Target: DUF3320 domain-containing protein from Bradyrhizobium

Target sequence: MKAAPASVAQPDRDRFYDVGYRGTLRSMVDHVVETEGPIYFDVLVDRIARAHGCMRSGETVQKIVASSLGRNRFPTTNEGEREVIWPQDAAERSLSPYRGAGGRDHGGIPLPELAGLVGLLRSAGLEETEEIIRGMQEHFGLGRLAASTRERFEEAVAAAN

Starting minibinder: MSKSERREERQKRFDKEVEEMNRSFERRQKVFEKLSKKLADGGDDDEGAKAFKQYYAAEFQQYKESQKSDIAYLRRVPERENQ

All structures and binding effects described here were computed, not measured.

## Trial 1: M21V

When the binder carried M21V, its predicted affinity fell sharply. M21, in helix 1, had rested against target Y98 and R99, whereas the variant could not be placed reliably. The short, branched valine probably lacked methionine's reach. The starting sequence remained the working design.

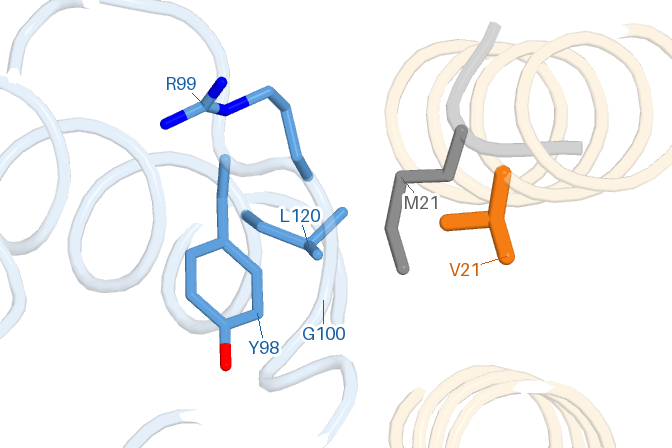
M21V overlaid on the earlier pose, with the old side chain gray, the new one orange and target Y98, R99, G100 and L120 blue. Throughout, dashed lines are the polar contacts of just the one model drawn; some don't hold up in repeat predictions, and the text doesn't count them.

## Trial 2: R10Q+F25R

Predicted affinity for the R10Q+F25R variant dropped steeply. Binder R10 had formed a salt bridge with target E127, and binder F25 had touched target M1. No dependable pose emerged, so either mutation could have been responsible.

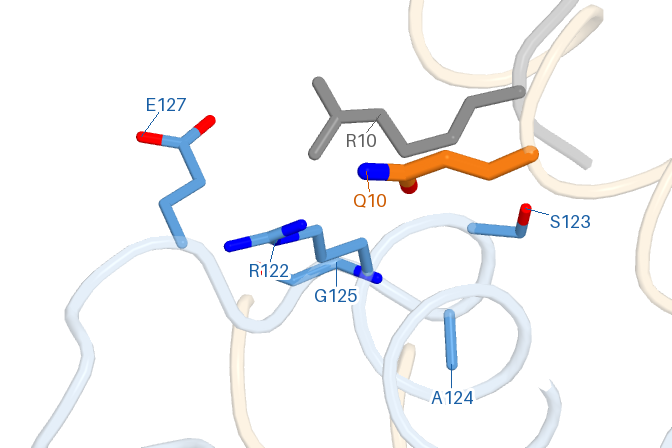
R10Q overlaid on the earlier pose, near target S123, G125 and E127.

## Trial 3: E17A+S66G

E17A+S66G amounted to a large upgrade in predicted binding and became the working design. Alanine kept glutamate's contact with target L120, plausibly suiting that hydrophobic neighbor better. S66 had only grazed target G102 and G103, and glycine made no stable contact.

The binder also shifted: its R28 left target M1 to lie against target R99 and hydrogen-bond to the target G37 backbone, while its V31 met target E34. Neither mutation was tested alone, so neither could take the credit.

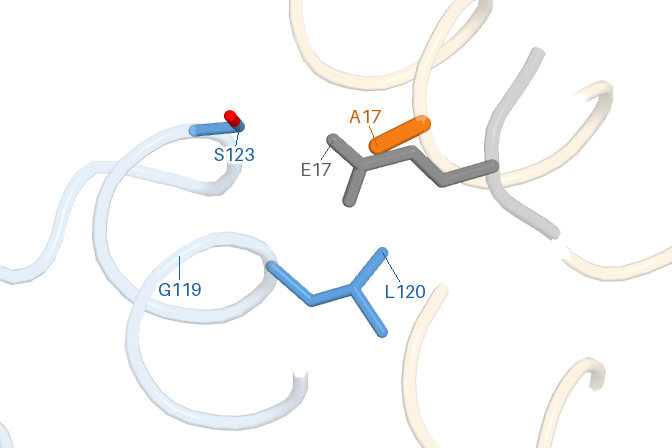
E17A beside target G119, L120 and S123.

## Trial 4: D46V+F52M

With D46V+F52M introduced, modelled affinity fell greatly. Valine removed the binder loop's salt bridge to target R15. In helix 2, F52 had nestled among target M28, H31, V32 and A51; methionine kept only M28 and added P11. Binder Y55 and Y56 also lost contacts. Either the missing charge or the missing ring could have mattered.

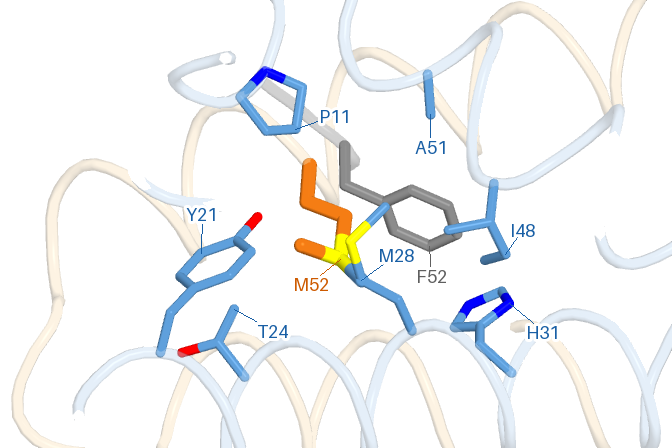
F52M among target P11, M28, H31 and A51.

## Trial 5: Y63S

The predicted change in binding for Y63S was a decrease. The helix 2 tyrosine had leaned on target R99, while serine only brushed target G102. Aromatic rings pack well against arginine, and serine was probably too small to substitute.

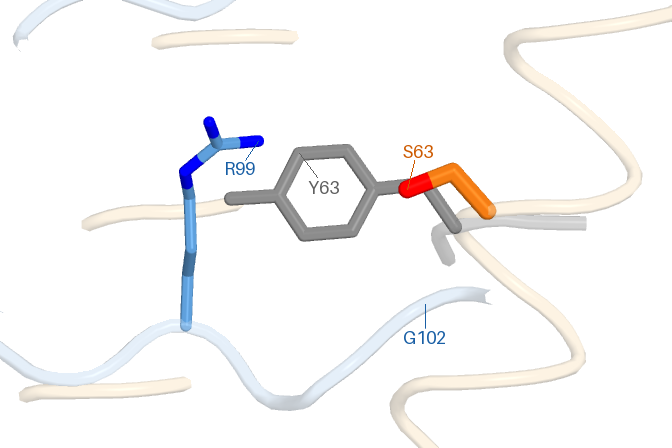
Y63S near target R99 and G102.

## Trial 6: S24V+G48Y

A binder carrying S24V+G48Y was predicted to bind far more weakly. S24 had contacted target P97, and G48 had skimmed target R15, Y21 and M28. The variant had no convincing pose. Tyrosine may have crowded the interface, but its effect could not be separated from valine's.

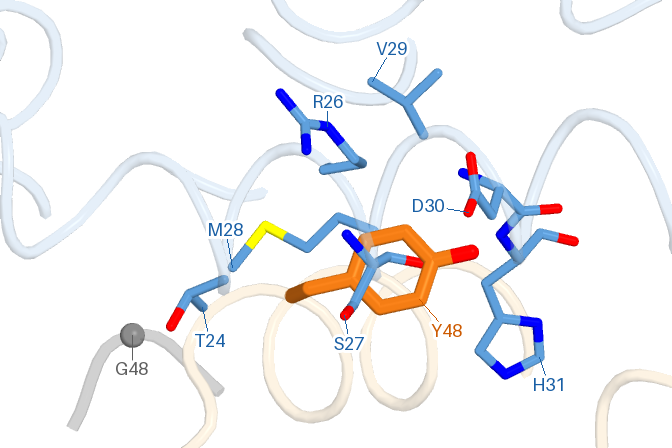
G48Y overlaid on the earlier pose, near target T24, S27, M28 and H31.

## Trial 7: A17F

Predicted affinity for the A17F variant went down sharply. Alanine had sat against target L120, and with phenylalanine the binder's placement became uncertain. Both are hydrophobic, which suggested that the site lacked room for a ring.

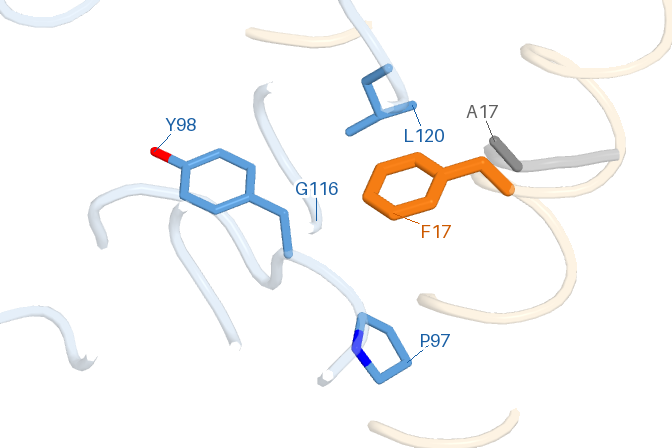
A17F overlaid on the earlier pose, beside target P97, Y98, G116 and L120.

## Trial 8: V18P+L39K

V18P+L39K was a major downgrade to predicted binding. Both helix 1 residues had been marginal contacts, V18 with target L120 and L39 with target S27 and H31. No reliable complex was modelled. Proline may have disrupted the helix, although lysine could also have contributed.

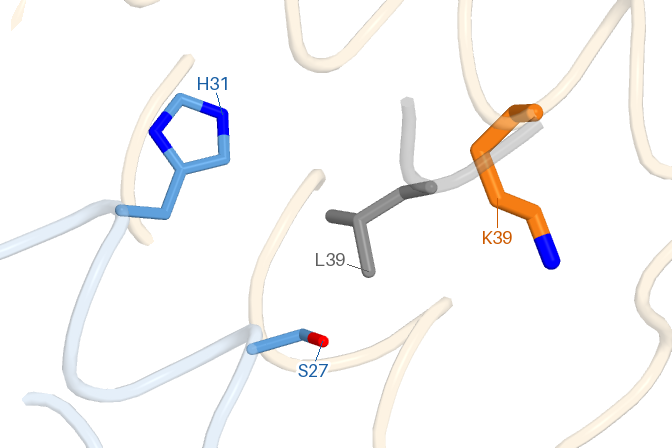
L39K overlaid on the earlier pose, near target S27 and H31.

## Trial 9: Y55Q

With Y55Q introduced, predicted affinity fell. The helix 2 tyrosine had covered target R50 and A51, but glutamine scarcely reached A51. A new salt bridge from binder E59 to target R47 apparently did not make up for the lost packing.

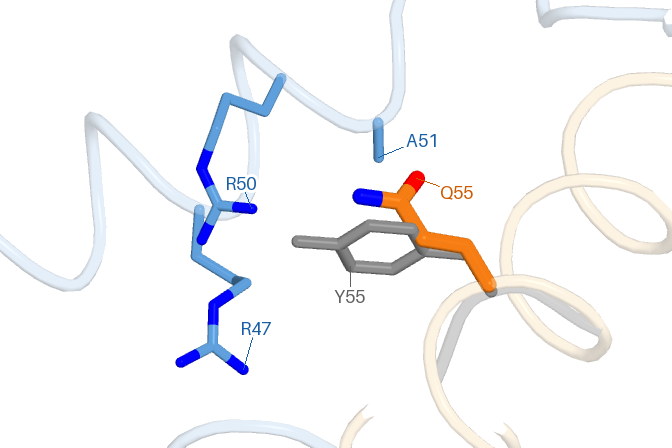
Y55Q beside target R47, R50 and A51.

## Trial 10: Y63E

For Y63E, the computed effect was a decrease in binding. Glutamate left target R99 for target M1, K2 and G102, forming a salt bridge and a backbone hydrogen bond with K2. The pose shifted, separating binder A17 from target L120 and binder R28 from target G37 and R99. As with serine, losing the ring seemed costly.

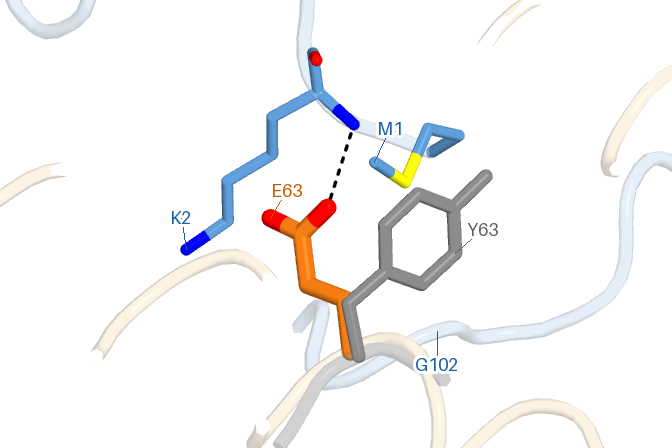
Y63E near target M1, K2 and G102, with the old binder overlaid on the new pose.

## Trial 11: G48A

When the binder carried G48A, its expected affinity held roughly steady. Alanine turned glycine's glancing contacts into packing against target P11 and Y21, and binder D45 gained a salt bridge to target R15. These additions brought no clear benefit, and the mutation was not kept.

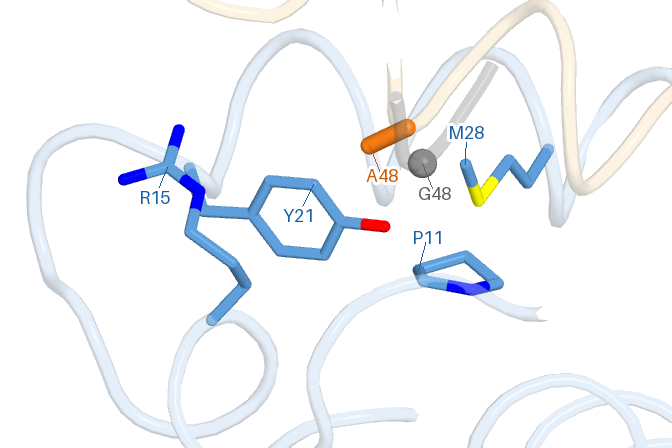
G48A among target P11, R15, Y21 and M28.

## Trial 12: M21L

Predicted affinity for the M21L variant went down. Leucine retained methionine's contact with target Y98 but lost target R99. Together with M21V, this suggested that a long, flexible side chain fitted here better than a branched one.

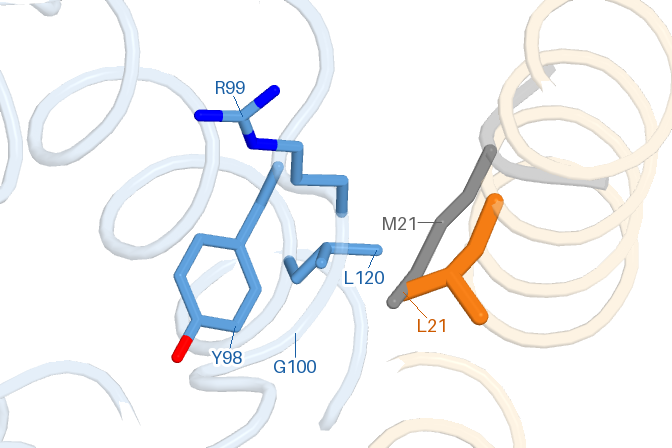
M21L beside target Y98, R99, G100 and L120.

## Trial 13: Y55E+D70R

Y55E+D70R counted as a severe downgrade to modelled binding. Glutamate gave up tyrosine's packing on target R50 and A51. D70 had touched target G100 and H139 and hydrogen-bonded to the target A101 backbone; arginine instead met target P97, in a different pose. Y55Q had already suggested that the ring mattered, but the charge reversal's share remained unknown.

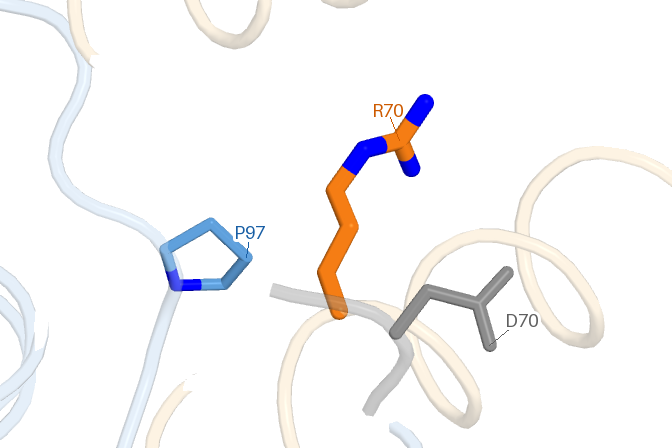
D70R near target P97, with the old binder overlaid on the new pose.

## Trial 14: E81H

With E81H introduced, predicted affinity hardly moved. Histidine preserved the packing on target G125 and L126, added a hydrogen bond to the G125 backbone and removed a negative charge near target E131. That repulsion was perhaps unimportant so near the binder's end. The working design kept E81.

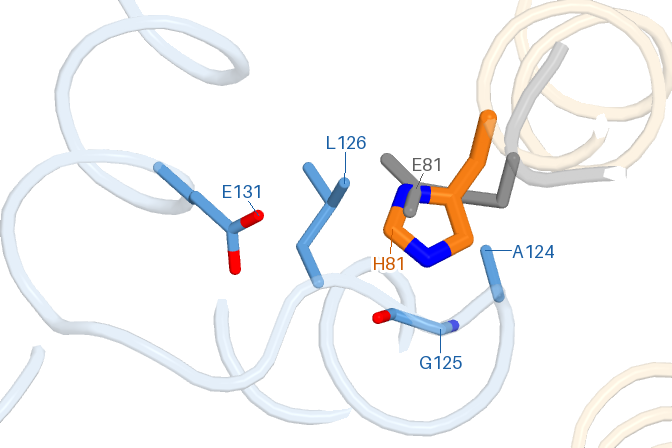
E81H beside target A124, G125, L126 and E131.

## Trial 15: S24D

The predicted change in binding for S24D was an increase, and it joined the working design. Aspartate lay against target P97 just as serine had, and binder E81 was no longer close to target E131. Attraction to nearby target R99 may have helped, but no salt bridge appeared, so the contacts did not clearly explain the gain.

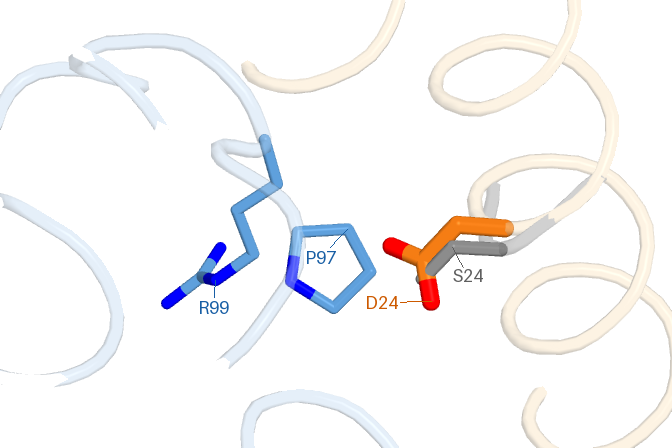
S24D beside target P97 and R99.

## Trial 16: P78S

Once the binder carried P78S, its predicted affinity rose, and the mutation was kept. Both residues touched target A124. Binder Y73 gained a hydrogen bond to the target G135 backbone and binder L74 reached target L120, although binder A17 lost L120 and binder E81 again neared target E131. Removing proline may have let the end of helix 2 settle better.

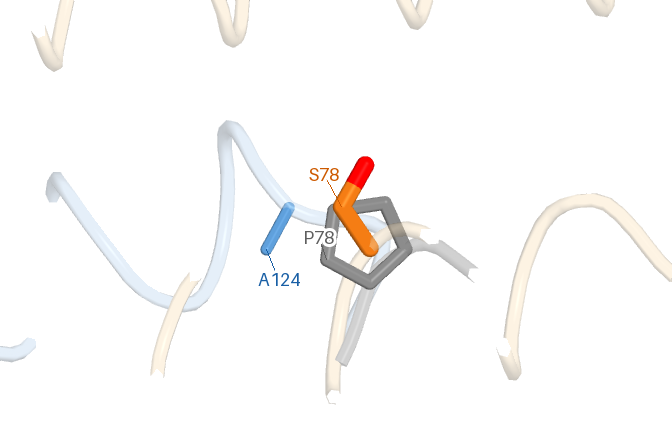
P78S next to target A124.

## Trial 17: F14L+L35H

Predicted affinity for the F14L+L35H variant stayed about the same. Leucine matched phenylalanine's contacts with target S123 and A124, while histidine kept target H31 and E34 and added D30. The preserved packing probably explained the tolerance. Neither mutation was carried forward.

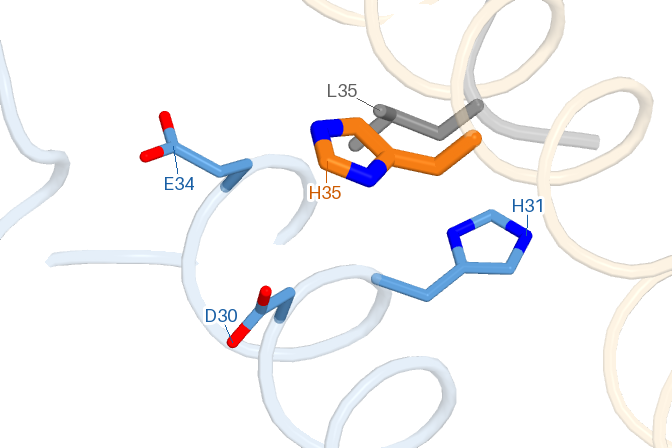
L35H beside target D30, H31 and E34.

## Trial 18: D24Q+S36Y

D24Q+S36Y was a large downgrade to predicted binding. Glutamine still touched target P97 but lacked aspartate's charge. Binder S36 had made a backbone hydrogen bond with target H31, which tyrosine merely grazed. Either loss could have driven the result.

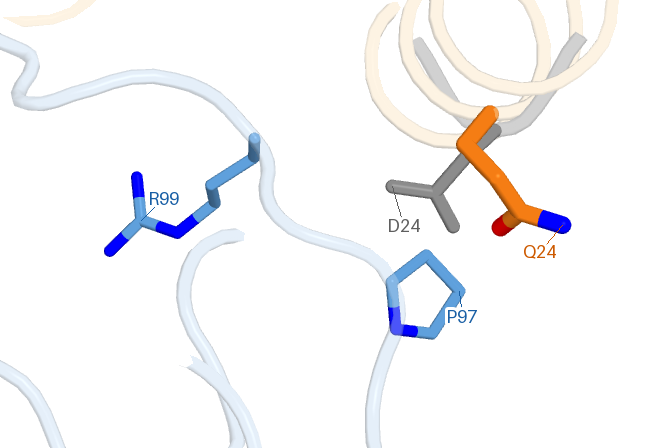
D24Q beside target P97 and R99.

## The resulting design

The best design carried E17A+S24D+S66G+P78S. It had a confidently modelled interface and was predicted to bind far better than the start.

Final sequence: MSKSERREERQKRFDKAVEEMNRDFERRQKVFEKLSKKLADGGDDDEGAKAFKQYYAAEFQQYKEGQKSDIAYLRRVSERENQ

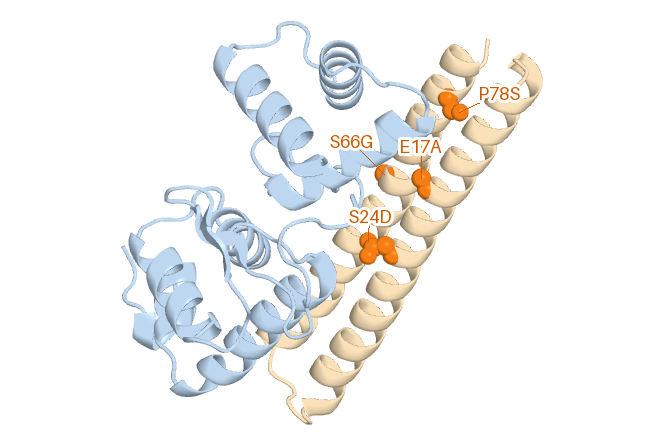
The final complex, with the target pale blue, the binder pale orange and side chains that differ from the start as orange spheres.

## What the target wants from a binder

On binder helix 2, the predictions favored aromatic side chains: F52 against target M28, H31, V32 and A51, Y55 against target R50 and A51, and Y63 against target R99. Single mutations supported Y55 and Y63, whereas F52 was changed only in a pair. Serine was preferred to proline at 78. Binder R28, Y56, Y73 and R80 supplied polar contacts but were never varied.

On helix 1, they favored small alanine over phenylalanine at 17, flexible methionine at 21 beside target Y98, and aspartate at 24 beside target P97. Paired mutations gave more tentative support to acidic residues at binder 46, facing target R15, and 70, facing the target A101 backbone.

The predictions argued against bulk at binder 17, branching at 21, smaller polar replacements for the tyrosines at 55 and 63 and, probably, proline within the helices. Extra contacts alone, as at binder 48 and 81, did not ensure better predicted binding.